Biochemist: Which surface does this antibody Fv cover on its target, a YmaF family protein from Eubacteriales?

The target sequence is MPKHSHSYSGATTYNQGHIHHYGGITSKAQSGVPHNHGMRGITTFNDGHEHNYVTETSPAIDLPDGRHYHSFRTRVEFEDGHIHYMSGYTSAD

The starting Fv is VH: QVKLVESGGGVVQPGRSLRLSCEASGFTISQYNIHWVRQAPGKGLEWVAVILAGLDADYYADSVKGRFTISRDNSKNTVFMQMDSLRAEDTAVYYCHRPNYFVNTAADYWGQGTLVTVSS VL: DIQMTQSPSTLSASVGDRVTITCRASQFIGSALAWYQQKPGKAPKLLIYKASTLESGVPSRFSGSGSETHFTLTISSLQPDDVATYYCQEEKRVTQTFGQGTKVEIK

Co-folded model of the target and the binder:
């Protein structure tokens, strides 16, 4: 059974006068069965710092055309005295 | 505060058209999937349509496919539903809904609803 | 399409009673199920998502259980404020499906 991944990108919530951007490719998961994906990375550098994040997506959300996507929402790791949230949807596969 | 407000309902004759609006405040509407859910008088909830964030796609219930069109105007932070060729069975309160799809949080919001009455 | 079947259609109970509402999906949905409460003239209110996770601000007397195709909403001790219609809704597909609803009344 082949494995697959999804792309994602976005901007964090606004906090302490700035935002960060993020993007990447999820971990791979088995196609054709119930699954989630891992997401991890580092935001863009802004306001003198960056944030790490590690999270798991929602289970697959099915589209009528047979593709699926996932949602995510997490808090970035505390850095420089504050946090941001990241939320959104992955690409469809 | 997150808020959804529907408008555009009214009384119309069969075969006519209406355009519903769902205006968002407290969040950017283009970043979330937005659904229309309707409820006929004395009946249950019926899903009608969705416009997806980031995937440039929309989907419809079979009962409205070809007659209803959902769209979004980001400059107005508003989702619309154009309802053409209205029928008596379309009589309902129409809700705008931002469901919780996110892992580990609950962020489910509904508007107050707008009544559409289709009668001869 | 996924069909969601609730039972019972109407339920009448006394204040303090344990109330159970069931919801059956026509196909596997894992834990992708939400429960809504709706009072007359009001929009639905989310009670439970992911089958068993309580929405913020919902009284702890509400609980959800089940997975795969069978789900239960329980009110451990019915209160007057719980008189409403309750809907299950599958979260598996973006094209949502609601159950028919269960009207809960006080005797």
């Amino acid at each position: 059974m082949p494995k697959h991944s999804h792309s994602y990108s976005g901007a964090t919530t606004y906090n302490q006068g700035h935002i960060h951007h993020y993007g990447g490719i999820t971990s791979k998961a088995q196609s054709g069965v119930p699954h989630n994906h891992g997401m991890r990375g580092i935001t863009t550098f802004n306001d003198g710092h960056e944030h790490n994040y590690v999270t798991e997506t929602s289970p697959a959300i099915d589209l009528p055309d047979g593709r699926h996507y996932h949602s995510f929402r997490t808090r970035v790791e505390f850095e420089d005295g504050h946090i941001h949230y990241m939320s959104g949807y992955t690409s469809a596969d | 505060q997150v808020k959804l407000v529907e408008s555009g309902g009214g009384v119309v004759q069969p075969g006519r058209s209406l355009r519903l609006s769902c205006e968002a405040s407290g969040f950017t509407i283009s970043q979330y999937n937005i659904h229309w859910v309707r409820q006929a008088p004395g009946k249950g909830l019926e899903w009608v349509a969705v416009i997806l964030a980031g995937l440039d796609a929309d989907y419809y219930a079979d009962s409205v496919k070809g007659r209803f069109t959902i769209s979004r105007d980001n400059s107005k932070n508003t989702v619309f539903m154009q309802m053409d060729s209205l029928r008596a069975e379309d009589t309902a309160v129409y809700y705008c809904h931002r469901p919780n799809y996110f892992v580990n949080t609950a962020a489910d919001y509904w508007g107050q609803g707008t009544l559409v009455t289709v009668s001869s | 399409d996924i069909q969601m079947t609730q039972s019972p259609s109407t339920l009448s109970a006394s204040v303090g009673d344990r109330v159970t509402i069931t919801c059956r999906a026509s196909q596997f949905i894992g834990s992708a199920l939400a429960w809504y409460q709706q009072k007359p003239g009001k929009a639905p209110k989310l009670l439970i998502y992911k089958a068993s996770t309580l929405e913020s601000g919902v009284p702890s007397r509400f609980s959800g259980s089940g997975s795969e195709t069978h789900f239960t909403l329980t009110i451990s001790s019915l209160q007057p404020d719980d008189v409403a219609t309750y809907y299950c809704q599958e979260e598996k597909r973006v094209t949502q499906t609601f159950g028919q609803g269960t009207k809960v009344e006080i005797k």

Structural biologist: It covers several strands and their adjoining loops. The heavy-chain loops meet target Y69, Y89 and the stretch from S71 to R73, while light-chain CDR-L3 pairs with the backbone of target D62, beside L63 and P64. Numbering runs sequentially along each chain. Every structure and binding effect here is computed rather than measured.

Biochemist: What does heavy-chain N33K do in the first trial?

Structural biologist: It is predicted to bind more weakly. This CDR-H1 asparagine hydrogen-bonds to target Y69 and rests against Y89. The lysine variant has no reliable pose, but a long, charged side chain may fit poorly beside those rings. The starting design remains the parent sequence.

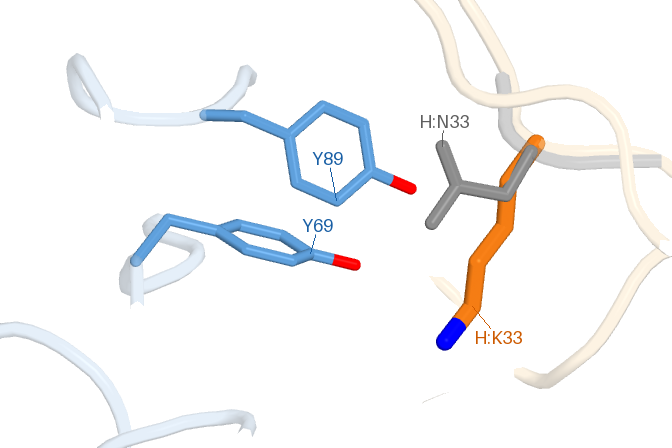
Heavy-chain N33K laid onto the earlier pose, with the old side chain gray, the new one orange, and target Y69 and Y89 blue. Dashes in these pictures mark polar contacts in a single prediction; the text goes by what most predictions agree on, which may be fewer bonds.

Biochemist: And heavy-chain G54F?

Structural biologist: The calculation favors it, and it enters the parent sequence. The CDR-H2 glycine has no lasting contact, whereas phenylalanine lies against target Y69 and Y89, probably burying aromatic surface that glycine cannot reach. Elsewhere, heavy-chain Y32 gains a hydrogen bond to target S87 and light-chain V94 reaches target Y69, while heavy-chain Y59 leaves target L63.

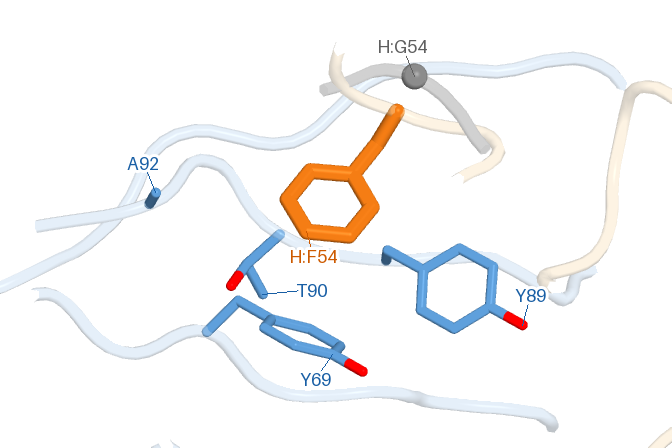
Heavy-chain G54F with target Y69, Y89, T90 and A92.

Biochemist: What about heavy-chain N33Y with F54I?

Structural biologist: Predicted binding is far weaker, so both are dropped. They replace two residues that engage target Y69 and Y89. Crowding by tyrosine or loss of the flat phenyl ring could be responsible, but the variant cannot be placed with confidence.

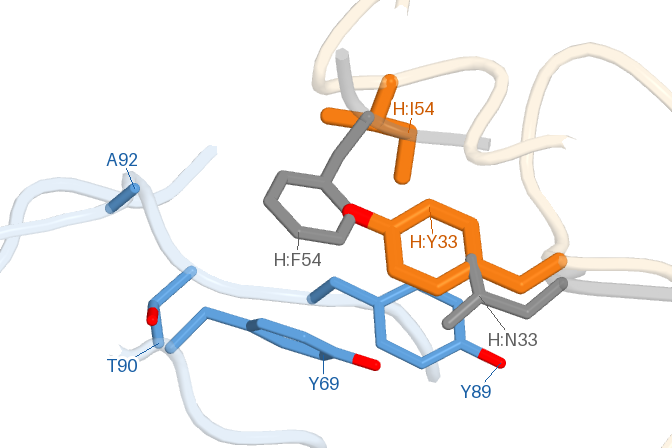
Heavy-chain N33Y and F54I beside target Y69 and Y89.

Biochemist: How do heavy-chain Y32L and Y101K fare?

Structural biologist: They are strongly disfavored. Leucine lacks the hydroxyl of Y32, which hydrogen-bonds to target S87, and lysine adds charge in CDR-H3 where Y101 only grazes target S71. With no dependable pose, neither edit can be singled out.

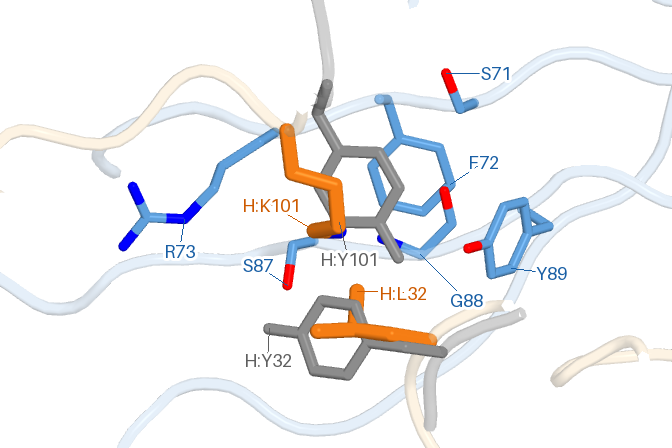
Heavy-chain Y32L and Y101K laid onto the earlier pose, near target S71, R73 and S87.

Biochemist: What happens with heavy-chain Y59W?

Structural biologist: It is predicted to bind more weakly, leaving the parent sequence unchanged. The CDR-H2 tyrosine touches target P64, and the larger tryptophan spreads across L63, P64 and D65. That broader contact does not explain the loss.

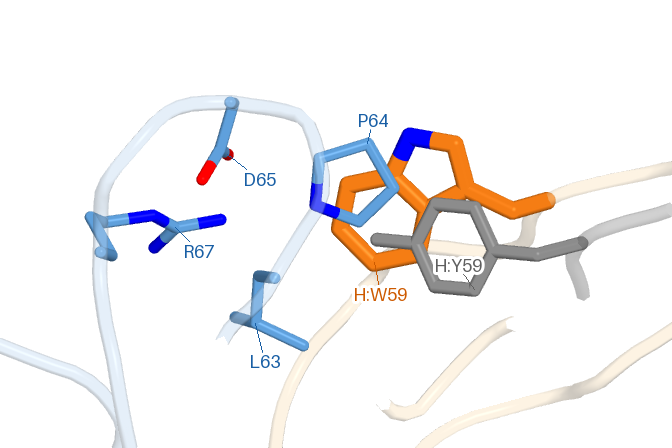
Heavy-chain Y59W with target L63, P64, D65 and R67.

Biochemist: And heavy-chain V103P, in CDR-H3?

Structural biologist: Predicted binding is about the same, and the edit is not kept. Valine leans on target R73, while proline meets target S58, perhaps trading one modest contact for another.

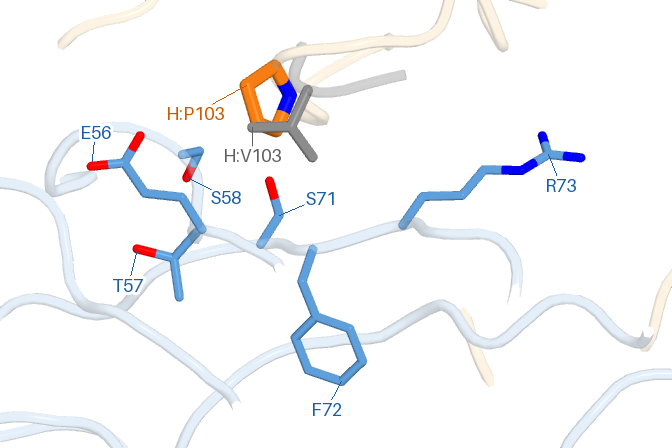
Heavy-chain V103P near target S58 and R73.

Biochemist: What comes of heavy-chain Y59E with light-chain T95S?

Structural biologist: The calculation strongly disfavors the pair. Both original residues touch target P64, the threonine only lightly, and the variant's placement is uncertain. A carboxylate in place of a ring, together with a lost methyl group, plausibly suits that nonpolar proline less well.

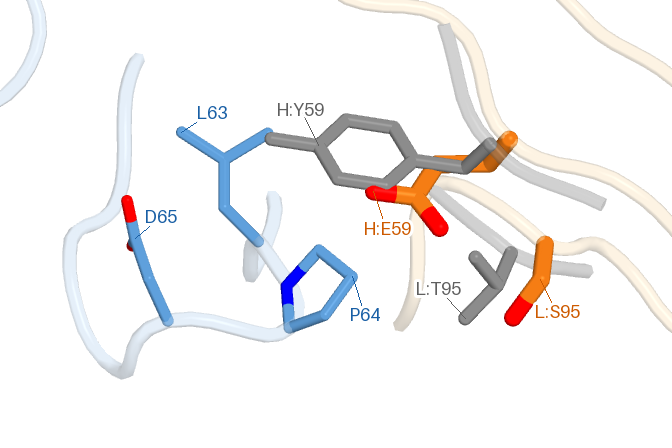
Heavy-chain Y59E and light-chain T95S around target L63, P64 and D65.

Biochemist: And heavy-chain F54I with light-chain V94N?

Structural biologist: That variant is predicted to bind far more weakly. Light-chain V94 pairs its backbone with target D62 and nestles against L63 and Y69, while heavy-chain F54 also covers target Y69. No trustworthy pose emerges, but a polar amide and a missing ring could both erode this hydrophobic cluster.

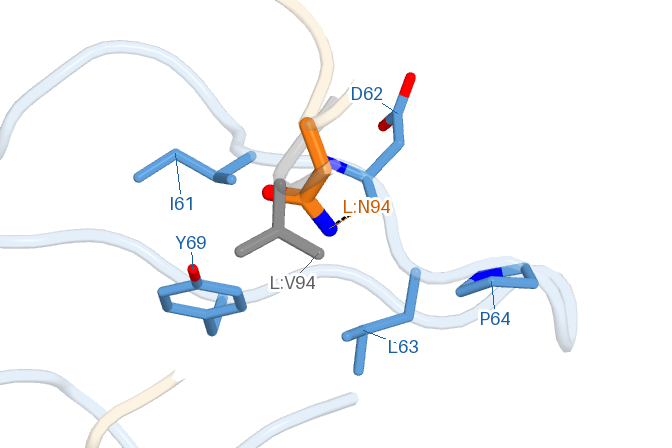
Light-chain V94N with target D62, L63 and Y69.

Biochemist: How does heavy-chain N33D compare?

Structural biologist: It is strongly disfavored. Asparagine hydrogen-bonds to target Y69 and, through its backbone, to Y89; the aspartate variant cannot be reliably positioned. Since the two are nearly the same shape, the likely cost is burying a charge or losing the amide's hydrogen-bond donor. The lysine result also fits a preference for a compact, neutral side chain.

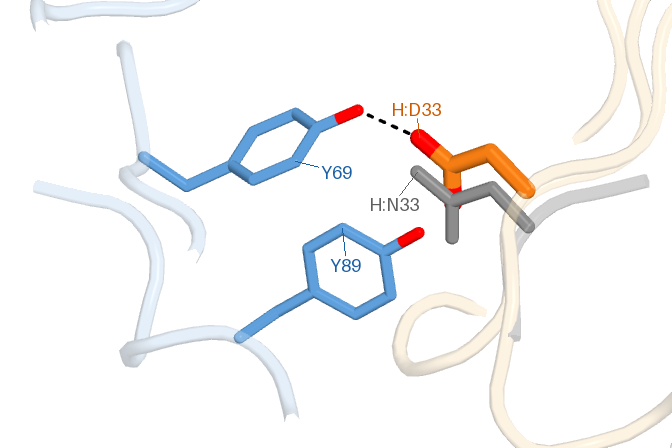
Heavy-chain N33D beside target Y69 and Y89.

Biochemist: What about heavy-chain Y59W with light-chain R93W?

Structural biologist: The pair is predicted to bind more tightly, and both join the parent sequence. Light-chain R93 only brushes target I61 and D62, whereas tryptophan settles against D62 and L63. Heavy-chain W59 again spans target L63 to D65. Heavy-chain Y101 also gains target G88, and heavy-chain Y32 loses its bond to target S87. Because Y59W alone is disfavored on the same parent sequence, R93W makes the difference, possibly by helping to cover target L63.

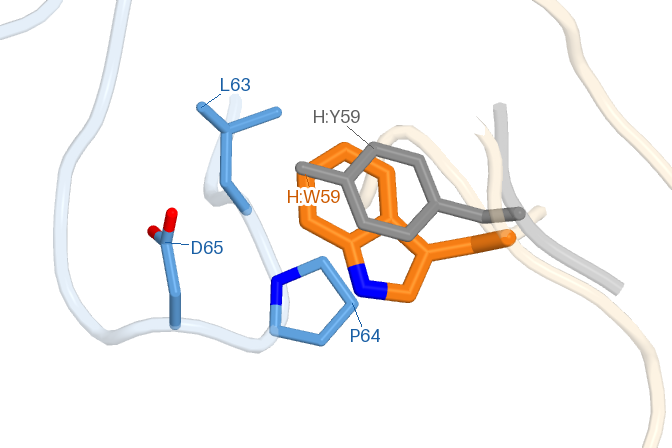
Heavy-chain Y59W with target L63, P64 and D65.

Biochemist: And heavy-chain N33D with light-chain T95S?

Structural biologist: Predicted binding is far weaker. The asparagine engages target Y69 and Y89, and the threonine now rests on target P64; their replacements have no credible pose. N33D could account for the loss, given its earlier result, so the effect of T95S stays unknown.

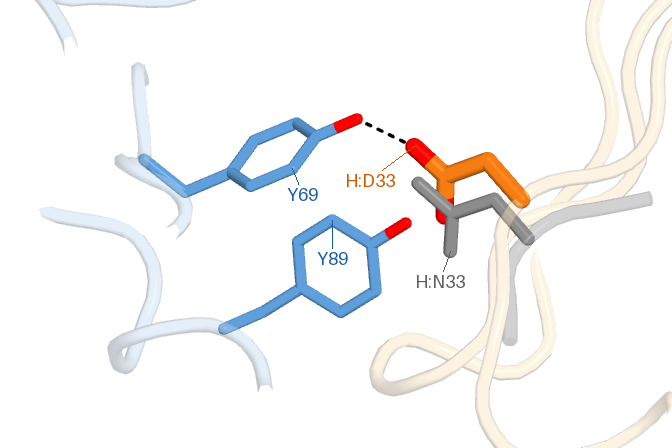
Heavy-chain N33D with target Y69 and Y89.

Biochemist: What does light-chain Q96P do?

Structural biologist: The calculation disfavors it. Neither residue holds a contact with the target, yet heavy-chain Y101 loses its packing against target R73, S87 and G88. The effect looks indirect, with proline perhaps reshaping CDR-L3 and disturbing the neighboring CDR-H3.

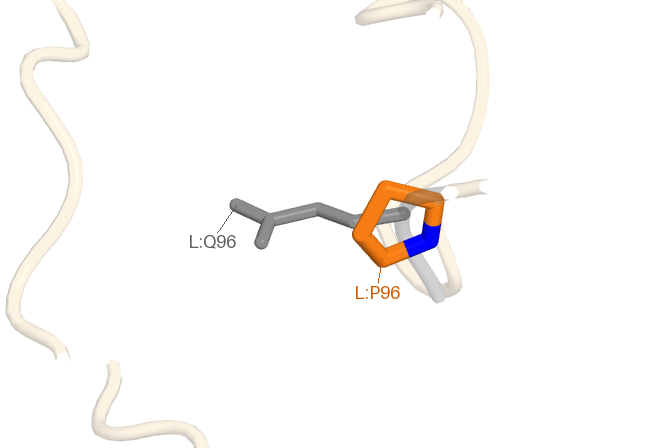
Light-chain Q96P, with no target residue close enough to draw.

Biochemist: How about heavy-chain N100A with V103P?

Structural biologist: Together they are predicted to bind more tightly, and both pass into the parent sequence. Position 100 has no persistent contact before or after, and proline only skims target R73, where valine covers S58, F72 and R73. However, heavy-chain F102 gains contact with target T57 and backbone hydrogen bonds to S71 and R73, as heavy-chain Y101 releases those last two. The loop probably sits better along the strand. V103P alone is neutral on an earlier parent sequence and N100A never appears alone, so the credit goes to the pair.

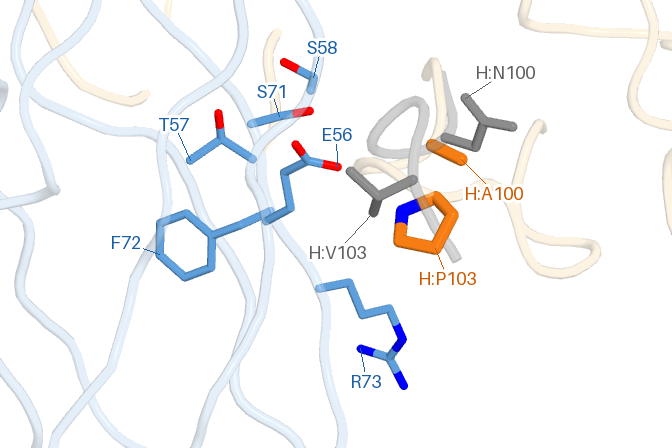
Heavy-chain N100A and V103P near target T57, S58, S71 and R73.

Biochemist: And heavy-chain T105V?

Structural biologist: It is predicted to bind more weakly. This CDR-H3 threonine lightly touches target R73, and valine keeps no stable contact. Heavy-chain F102 also loses target T57 and P59, while heavy-chain P103 picks up T57. Swapping a hydroxyl for a methyl may shift the loop.

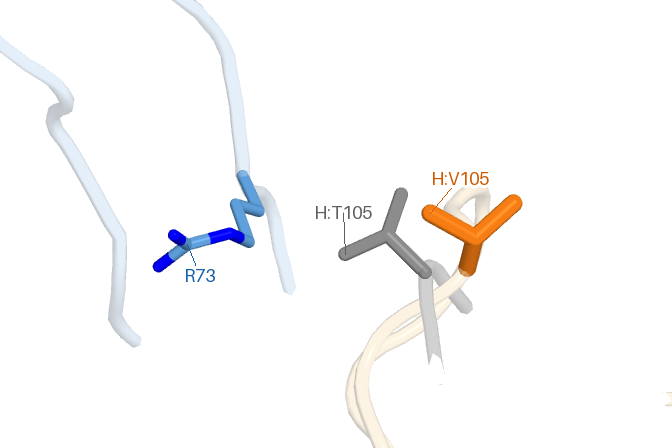
Heavy-chain T105V beside target R73.

Biochemist: What if heavy-chain Q31R accompanies T105V?

Structural biologist: That is disfavored against the parent sequence. In CDR-H1, glutamine just reaches target Y89, whereas arginine hydrogen-bonds to the backbone of target S87. Valine here lies against target R73. These added contacts leave the loss unexplained, though the cost of T105V may simply persist.

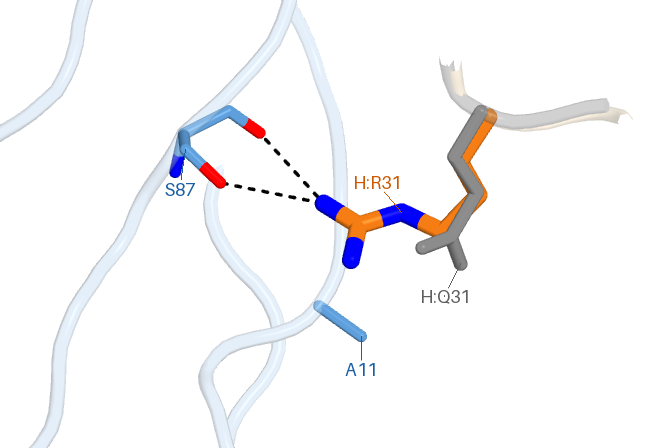
Heavy-chain Q31R with target A11 and S87.

Biochemist: And heavy-chain Y101D with T105V?

Structural biologist: Predicted binding is essentially unchanged, so the parent sequence stands. Tyrosine lies along target S87, G88 and Y89; aspartate keeps Y89, hydrogen-bonds to it, and bonds through its backbone to target S71. Valine meets target R73, and heavy-chain F102 moves from target T57, S58 and P59 onto S71, R73 and G88. Y101D appears to offset T105V, perhaps through those new hydrogen bonds.

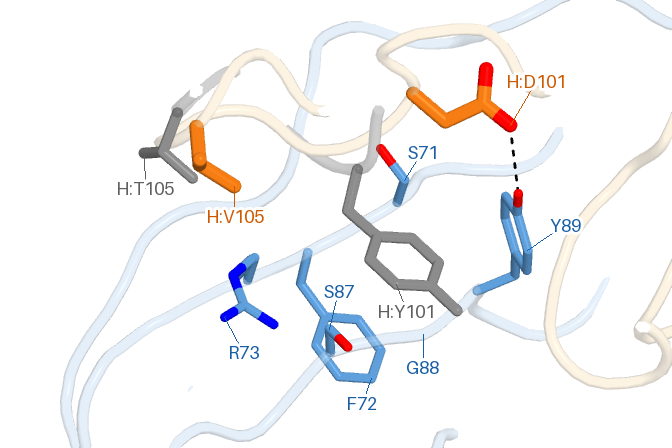
Heavy-chain Y101D and T105V with target S71, R73, G88 and Y89.

Biochemist: Which design is best overall?

Structural biologist: The one carrying heavy-chain G54F, Y59W, N100A and V103P with light-chain R93W. It is predicted to bind far more tightly than the start, with moderate confidence in the modelled interface.

Its sequence is VH: QVKLVESGGGVVQPGRSLRLSCEASGFTISQYNIHWVRQAPGKGLEWVAVILAFLDADWYADSVKGRFTISRDNSKNTVFMQMDSLRAEDTAVYYCHRPAYFPNTAADYWGQGTLVTVSS VL: DIQMTQSPSTLSASVGDRVTITCRASQFIGSALAWYQQKPGKAPKLLIYKASTLESGVPSRFSGSGSETHFTLTISSLQPDDVATYYCQEEKWVTQTFGQGTKVEIK

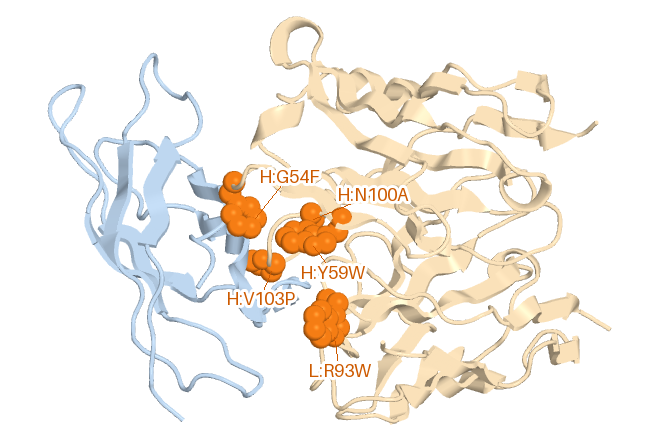
The final complex, with the target pale blue, the binder pale orange, and side chains that differ from the start as orange spheres.

Biochemist: So what does this target want from a binder?

Structural biologist: Around target Y69 and Y89, the predictions favor a neutral amide at heavy-chain 33 and an aromatic ring at heavy-chain 54. Along target D62 to P64, the favored design pairs the backbones of light-chain K92 and V94 with D62, with a salt bridge from the lysine and nonpolar packing from the valine. Tryptophan at heavy-chain 59 is favored only alongside tryptophan at light-chain 93. In the heavy-chain CDR-H3, A100 and P103 are favored together, with the F102 backbone bonding to target S71 and R73.

The predictions argue against charge at heavy-chain 33, proline at light-chain 96 and a lone valine edit at heavy-chain 105. Isoleucine at heavy-chain 54, glutamate at heavy-chain 59 and asparagine at light-chain 94 are also suspect, though each appears only in paired edits.